Editing a minibinder against a NUDIX hydrolase

The target is a NUDIX hydrolase from Actinomycetes.

Target sequence: MMLHRKTDELTQWEIPGGKLEPGEEPEQTAVRELREEVGVEVDIERRLGEREFFQGDCRMVYTWFLAAITSGRPEPLEPIHDRLSYHHVAEWADMVDQLSPNSRNFISEVSRGGISL

Starting binder sequence: SRIQREVMRALAESFKELARRQRKLMRSGKPKEEIKEELREMMPQFARGTKALLEKYKDDLDSSFLRRFYAEHKKLRKAYFREYRKLDQ

Predicted starting complex, target first:
Amino acid sequence: MMLHRKTDELTQWEIPGGKLEPGEEPEQTAVRELREEVGVEVDIERRLGEREFFQGDCRMVYTWFLAAITSGRPEPLEPIHDRLSYHHVAEWADMVDQLSPNSRNFISEVSRGGISL
Amino acid sequence: SRIQREVMRALAESFKELARRQRKLMRSGKPKEEIKEELREMMPQFARGTKALLEKYKDDLDSSFLRRFYAEHKKLRKAYFREYRKLDQ
Repeated sequence: MMLHRKTDELTQWEIPGGKLEPGEEPEQTAVRELREEVGVEVDIERRLGEREFFQGDCRMVYTWFLAAITSGRPEPLEPIHDRLSYHHVAEWADMVDQLSPNSRNFISEVSRGGISL
Repeated sequence: SRIQREVMRALAESFKELARRQRKLMRSGKPKEEIKEELREMMPQFARGTKALLEKYKDDLDSSFLRRFYAEHKKLRKAYFREYRKLDQ
């Protein structure tokens, strides 16, 4: 599932998520961000992988999870997101130009067999 | 501009109303899981209201204003969900 960001400055598809808050483990962040951004409760089924990158001197680590919705119906709750969509990995891979950098990396890893869904 | 100030004010008022409803539910004596479900169900209504507000005035809202609006919305949303997380404790 990806959220479509549409602002005057940026249009892209992106995986729901966000930064750790103090005292959170990455699984807790994923659950919280899905609640806050999409309006669903989820169970984290497994960790799919991670990627590091640098923004200036700051090391950023993205961790991906497989999650199952346990309650609620998904809806984009932030004003920066106008819609959400589900596609198979192959369909997202055909839309690479429209994906956020993190989402491109995820789709690339799944496509090359680095991540098993 | 005056329209920009009214849009920002309407955002603040919507979250004040959301917070009032949250406090009422937390004090209701209902089971925690029922309170959490009702609070989760309220957010789509407010989110749709926010998007309608921005659409209504879109011709009066520039990129600089929208950046401030998104930042304020994120701040207010985070404050709202901090109270929600107390139900998990």

All structures and binding outcomes here are computed predictions, not measurements.

Problem: What does R85->K, in the binder's third helix, do to the starting design?

Solution: The variant ranks about level with it. R85 forms a salt bridge with target E21 and rests against the like-charged target R32. Lysine pairs with target E24 instead and stays near R32, while binder R40 loses its salt bridge to target E41. Either positive side chain seems able to find an acidic partner. The starting design remains the parent sequence.

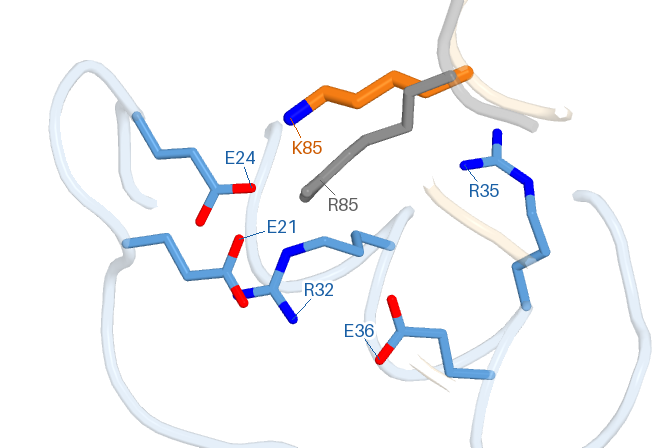
R85->K beside target E21, E24 and R32, with the old side chain gray, the new one orange and target residues blue. Here and below, any dashes link polar atoms that lie close in one sampled model; the discussion ignores those that don't recur across predictions.

Problem: How does K51->Y, in the second helix, compare with the parent sequence?

Solution: It is a predicted loss. K51 lies against target P79 and hydrogen-bonds to the backbone of target P76 and to H81. With tyrosine, the complex cannot be modelled reliably, so its contacts are unknown. A rigid ring may be hard to fit against this loop where a slender lysine fits. The edit is dropped.

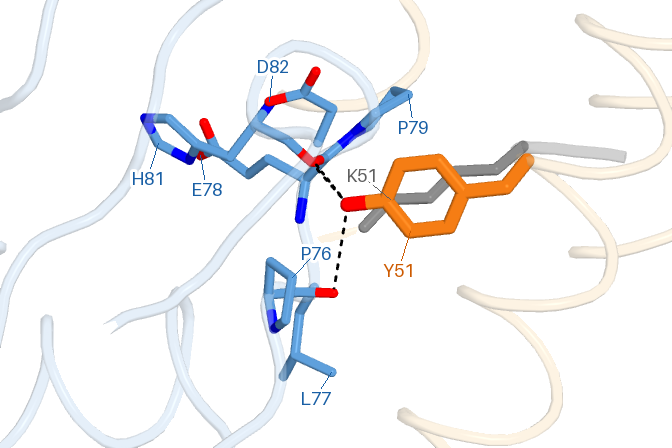
K51->Y beside the target loop that includes P76, P79 and H81.

Problem: What follows from A47->V, also in the second helix?

Solution: The ranking hardly moves. Valine, like alanine, makes a nonpolar contact with target L77. Binder R77 and F81 now reach that leucine too, but the hydrogen bonds from binder K51 to target P76 and from binder S63 to target D8 disappear. The site appears to tolerate a slightly larger hydrocarbon without rewarding it, and A47 stays.

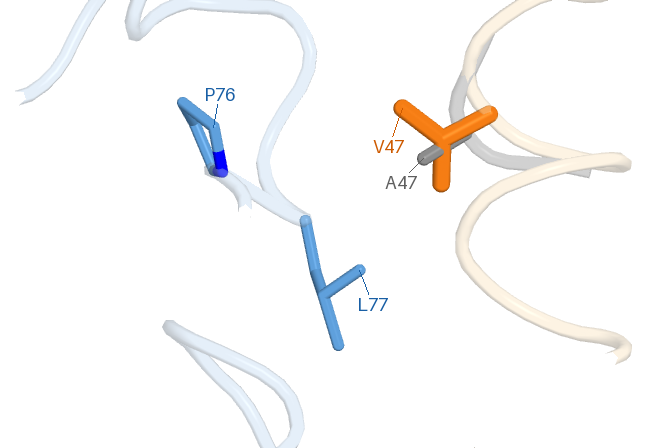
A47->V with target P76 and L77.

Problem: How does the binder fare with K51->I?

Solution: It ranks lower, and the edit is discarded. Isoleucine cannot make lysine's hydrogen bonds, but no dependable binding pose emerges to show what goes wrong. Together with the tyrosine result, this suggests that bulky or branched hydrophobic side chains fit poorly beside the target's P76 to H81 loop.

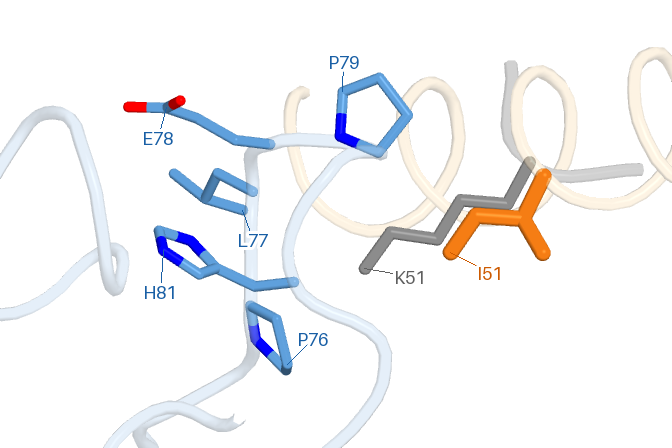
K51->I with target P76, P79 and H81.

Problem: What is the effect of A47->N?

Solution: The result is a predicted loss, so alanine is retained. The contact of A47 with target L77 is nonpolar, and the asparagine variant's placement is too uncertain to compare. An amide may be poorly satisfied against a leucine, and asparagine also favors helices less than alanine does.

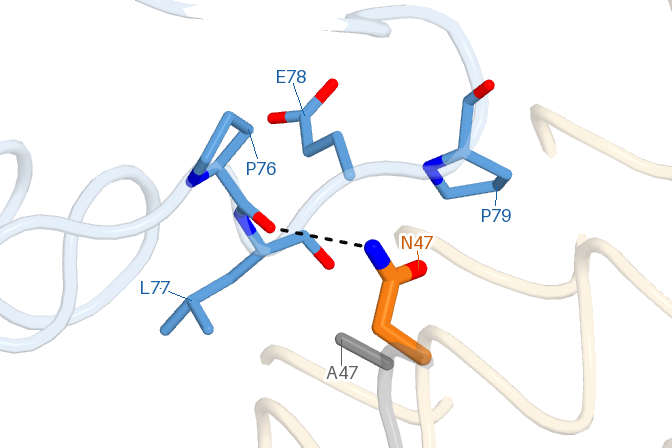
A47->N with target L77 and its loop neighbors.

Problem: Where does D88->T, near the end of the third helix, rank?

Solution: It ranks about the same as the parent sequence. D88 only grazes target R35, and threonine has no consistent partner. Elsewhere, binder F69 meets target P79, while binder R40 and Y84 lose their polar links to target E41. Position 88 seems to contribute little in this design, and the edit is not kept.

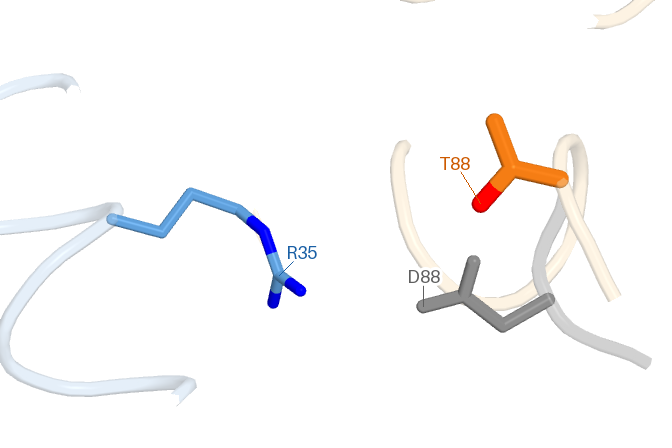
D88->T with target R35.

Problem: What happens with R67->Q in the third helix?

Solution: Predicted binding is essentially unchanged. The salt bridge between binder R67 and target E9 becomes a hydrogen bond from glutamine to the same residue. A neutral donor apparently serves this glutamate about as well as a charged one. The parent sequence keeps R67.

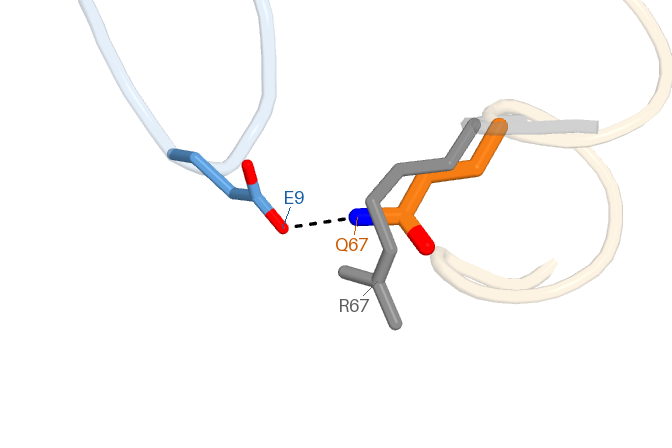
R67->Q with target E9.

Problem: How does F81->L, further along that helix, affect the design?

Solution: The variant ranks lower and is set aside. F81 lies against R35 and E36 on a target helix, whereas leucine yields no trustworthy model of the complex. A broad aromatic face may cover the hydrocarbon portions of these charged side chains better than a smaller, branched group can.

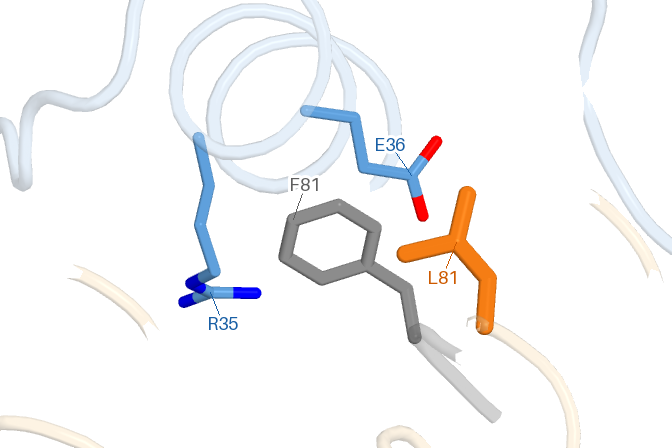
F81->L with target R35 and E36.

Problem: What does L66->K, in the third helix, do?

Solution: It brings a predicted gain. Leucine only brushes target D8 and has nothing to offer its carboxylate. Lysine forms a salt bridge with it, next to the existing pair of binder R67 and target E9. Matching the charge of this acidic loop is the likely reason for the gain. This variant becomes the parent sequence.

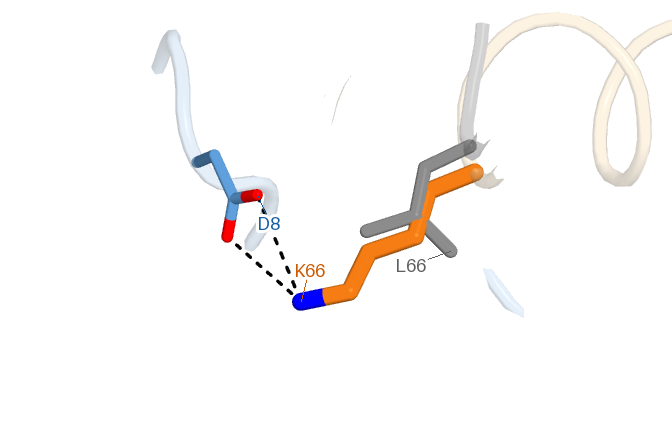
L66->K with target D8.

Problem: With K66 in place, what comes of E55->Q in the second helix?

Solution: The ranking holds about steady. Neither glutamate nor glutamine makes lasting contact with the target, so removing the charge breaks no pairing. Binder T50 loses contact with target P79, at no evident cost. The edit is not carried forward.

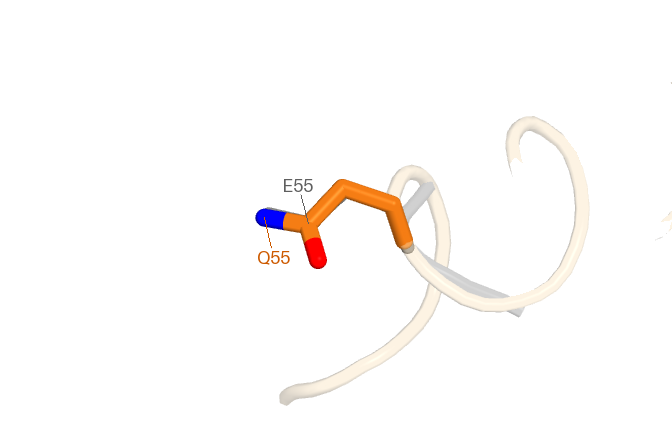
E55->Q, with no target residue close enough to draw.

Problem: How does K51->A compare with the parent sequence?

Solution: There is no clear predicted gain or loss. Alanine gives up lysine's hydrogen bonds and its contact with target P79. Around target E75, binder P44 gains packing and binder R48 loses it. Lysine's contacts thus look dispensable, and the tyrosine and isoleucine losses, though seen before K66 was added, more plausibly reflect awkward shape than missing bonds. K51 stays.

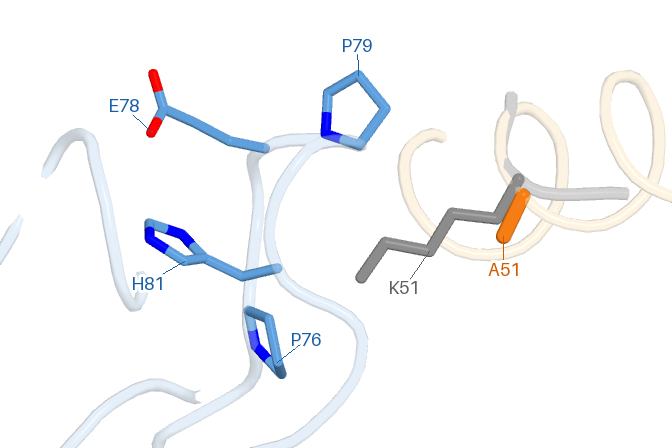
K51->A with target P76, P79 and H81.

Problem: What does E6->M, in the first helix, change?

Solution: The variant ranks alongside the parent sequence, which stays as it is. Position 6 has no stable target contact with either side chain, so methionine's hydrophobic surface finds nothing on the target to cover. Binder T50 again slips away from target P79.

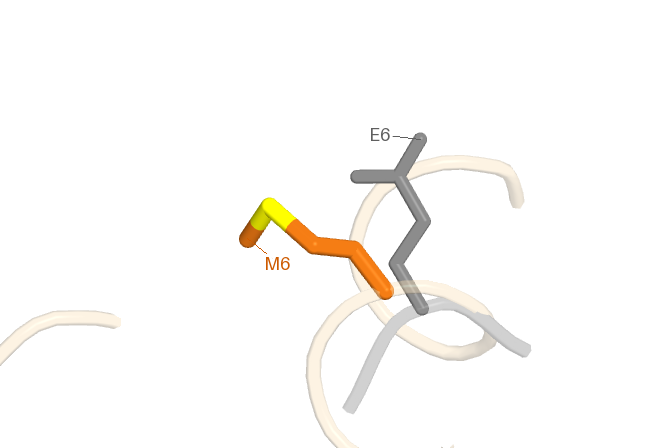
E6->M, with no target residue near enough to show.

Problem: What results from the charge reversal K78->E in the third helix?

Solution: Predicted binding stays much the same. K78 forms salt bridges with target E21 and E36 but also sits near the positive target R32. Glutamate engages none of them steadily. Binder R85 picks up a salt bridge to target E36, which may compensate, and binder F81 loses contact with target R35. The edit is left out.

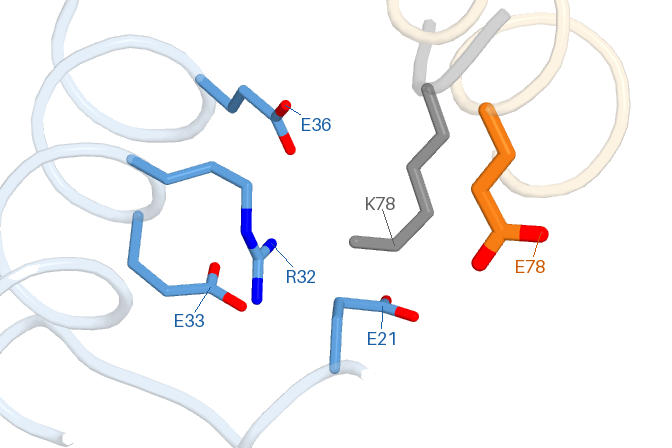
K78->E with target E21, R32, E33 and E36.

Problem: Where does K78->A place the design?

Solution: It ranks about level, and K78 is retained. Alanine removes both the attraction to target E21 and E36 and the repulsion from target R32, which may roughly cancel. With positive, negative and neutral side chains faring alike, the salt bridges at this position appear to add little overall.

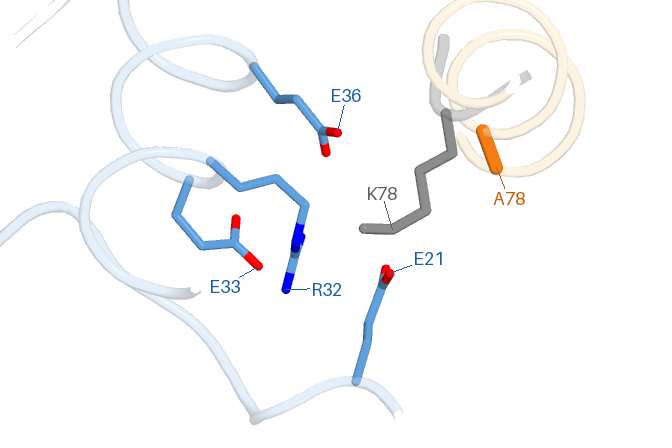
K78->A with target E21, R32, E33 and E36.

Problem: What is the effect of P44->A in the second helix?

Solution: It gives a large predicted gain and becomes the parent sequence. Proline sits against target L77, while alanine only skims L77 and E75. Binder Y84 gains packing with target E41, but binder R85 loses its salt bridge to target E21, and binder K36 comes near the like-charged target R35.

These contacts do not explain the gain. One plausible cause is the backbone: proline lacks the amide hydrogen that a helix uses for hydrogen bonding, so alanine may steady the segment that presents binder R40, M43, A47 and R48 to the target.

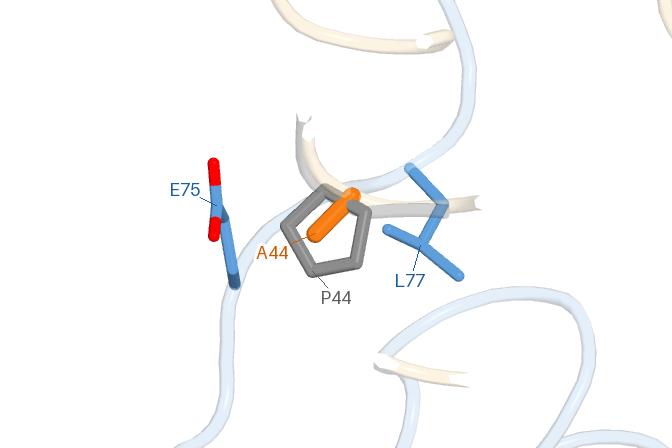
P44->A with target E75 and L77.

Problem: With K66 and A44 in place, how does A47->T fare?

Solution: It ranks lower and is not adopted. Threonine keeps alanine's contact with target L77, hydrogen-bonds to its backbone and also reaches target E78 and P79. However, binder K51 loses its hydrogen bond to target P76, and binder R48 no longer packs against target E75. Extra contacts do not guarantee a predicted gain. Since similarly shaped valine was tolerated in the starting design and asparagine was not, polarity beside L77 may be the drawback.

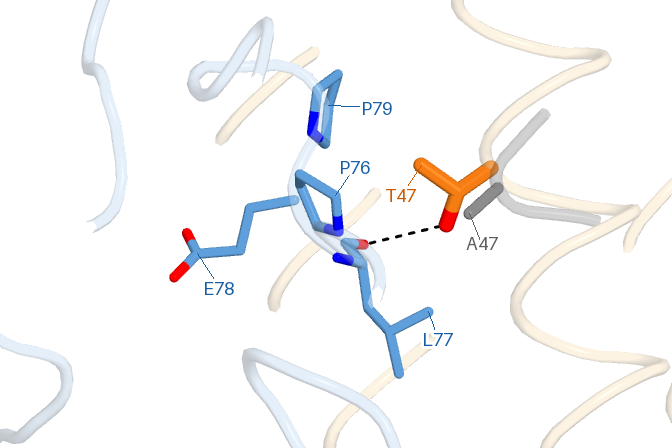
A47->T with target P76, L77, E78 and P79.

The best design overall carries L66->K + P44->A. It ranks far higher than the starting design, and its interface is predicted with confidence.

Final binder sequence: SRIQREVMRALAESFKELARRQRKLMRSGKPKEEIKEELREMMAQFARGTKALLEKYKDDLDSSFKRRFYAEHKKLRKAYFREYRKLDQ

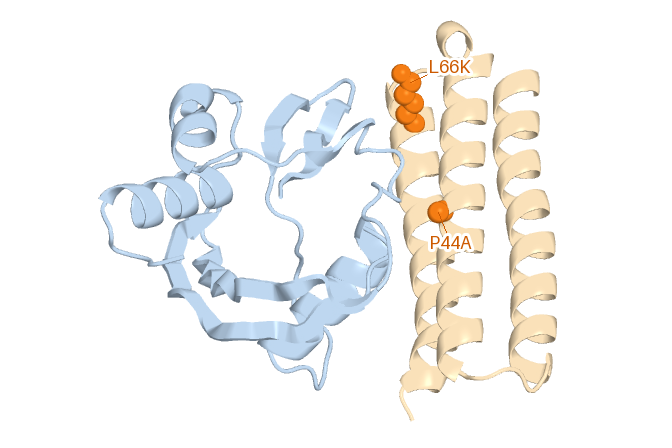
The final complex, with the target pale blue, the binder pale orange and the side chains that differ from the start as orange spheres.

The predictions favor a binder that meets the target's E75 to H81 loop with nonpolar surface on a regular helix. Binder M43 and A47 cover target L77, while binder Y70 and H73 lie against target P79. Position 44 does much better with alanine than proline. Position 47 suits a small nonpolar side chain, alanine or valine, and position 51 accepts lysine or alanine.

For the target's acidic residues, the models favor positive or hydrogen-bonding partners: lysine at binder 66 for target D8, and arginine or glutamine at binder 67 for target E9. Binder R40, R48 and R77 pair with target E41, E75 and E78 respectively, although none was edited to test its worth. Along the target helix bearing R35 and E36, aromatic residues supply the packing, with phenylalanine preferred over leucine at binder 81 and the untested binder Y84 resting on R35.

The choices the predictions disfavor are proline at binder 44, polar asparagine or threonine at 47, tyrosine or isoleucine at 51, and leucine at 66 or 81. The edits tried at binder 6, 55, 78, 85 and 88 make little predicted difference, even where they remove a salt bridge.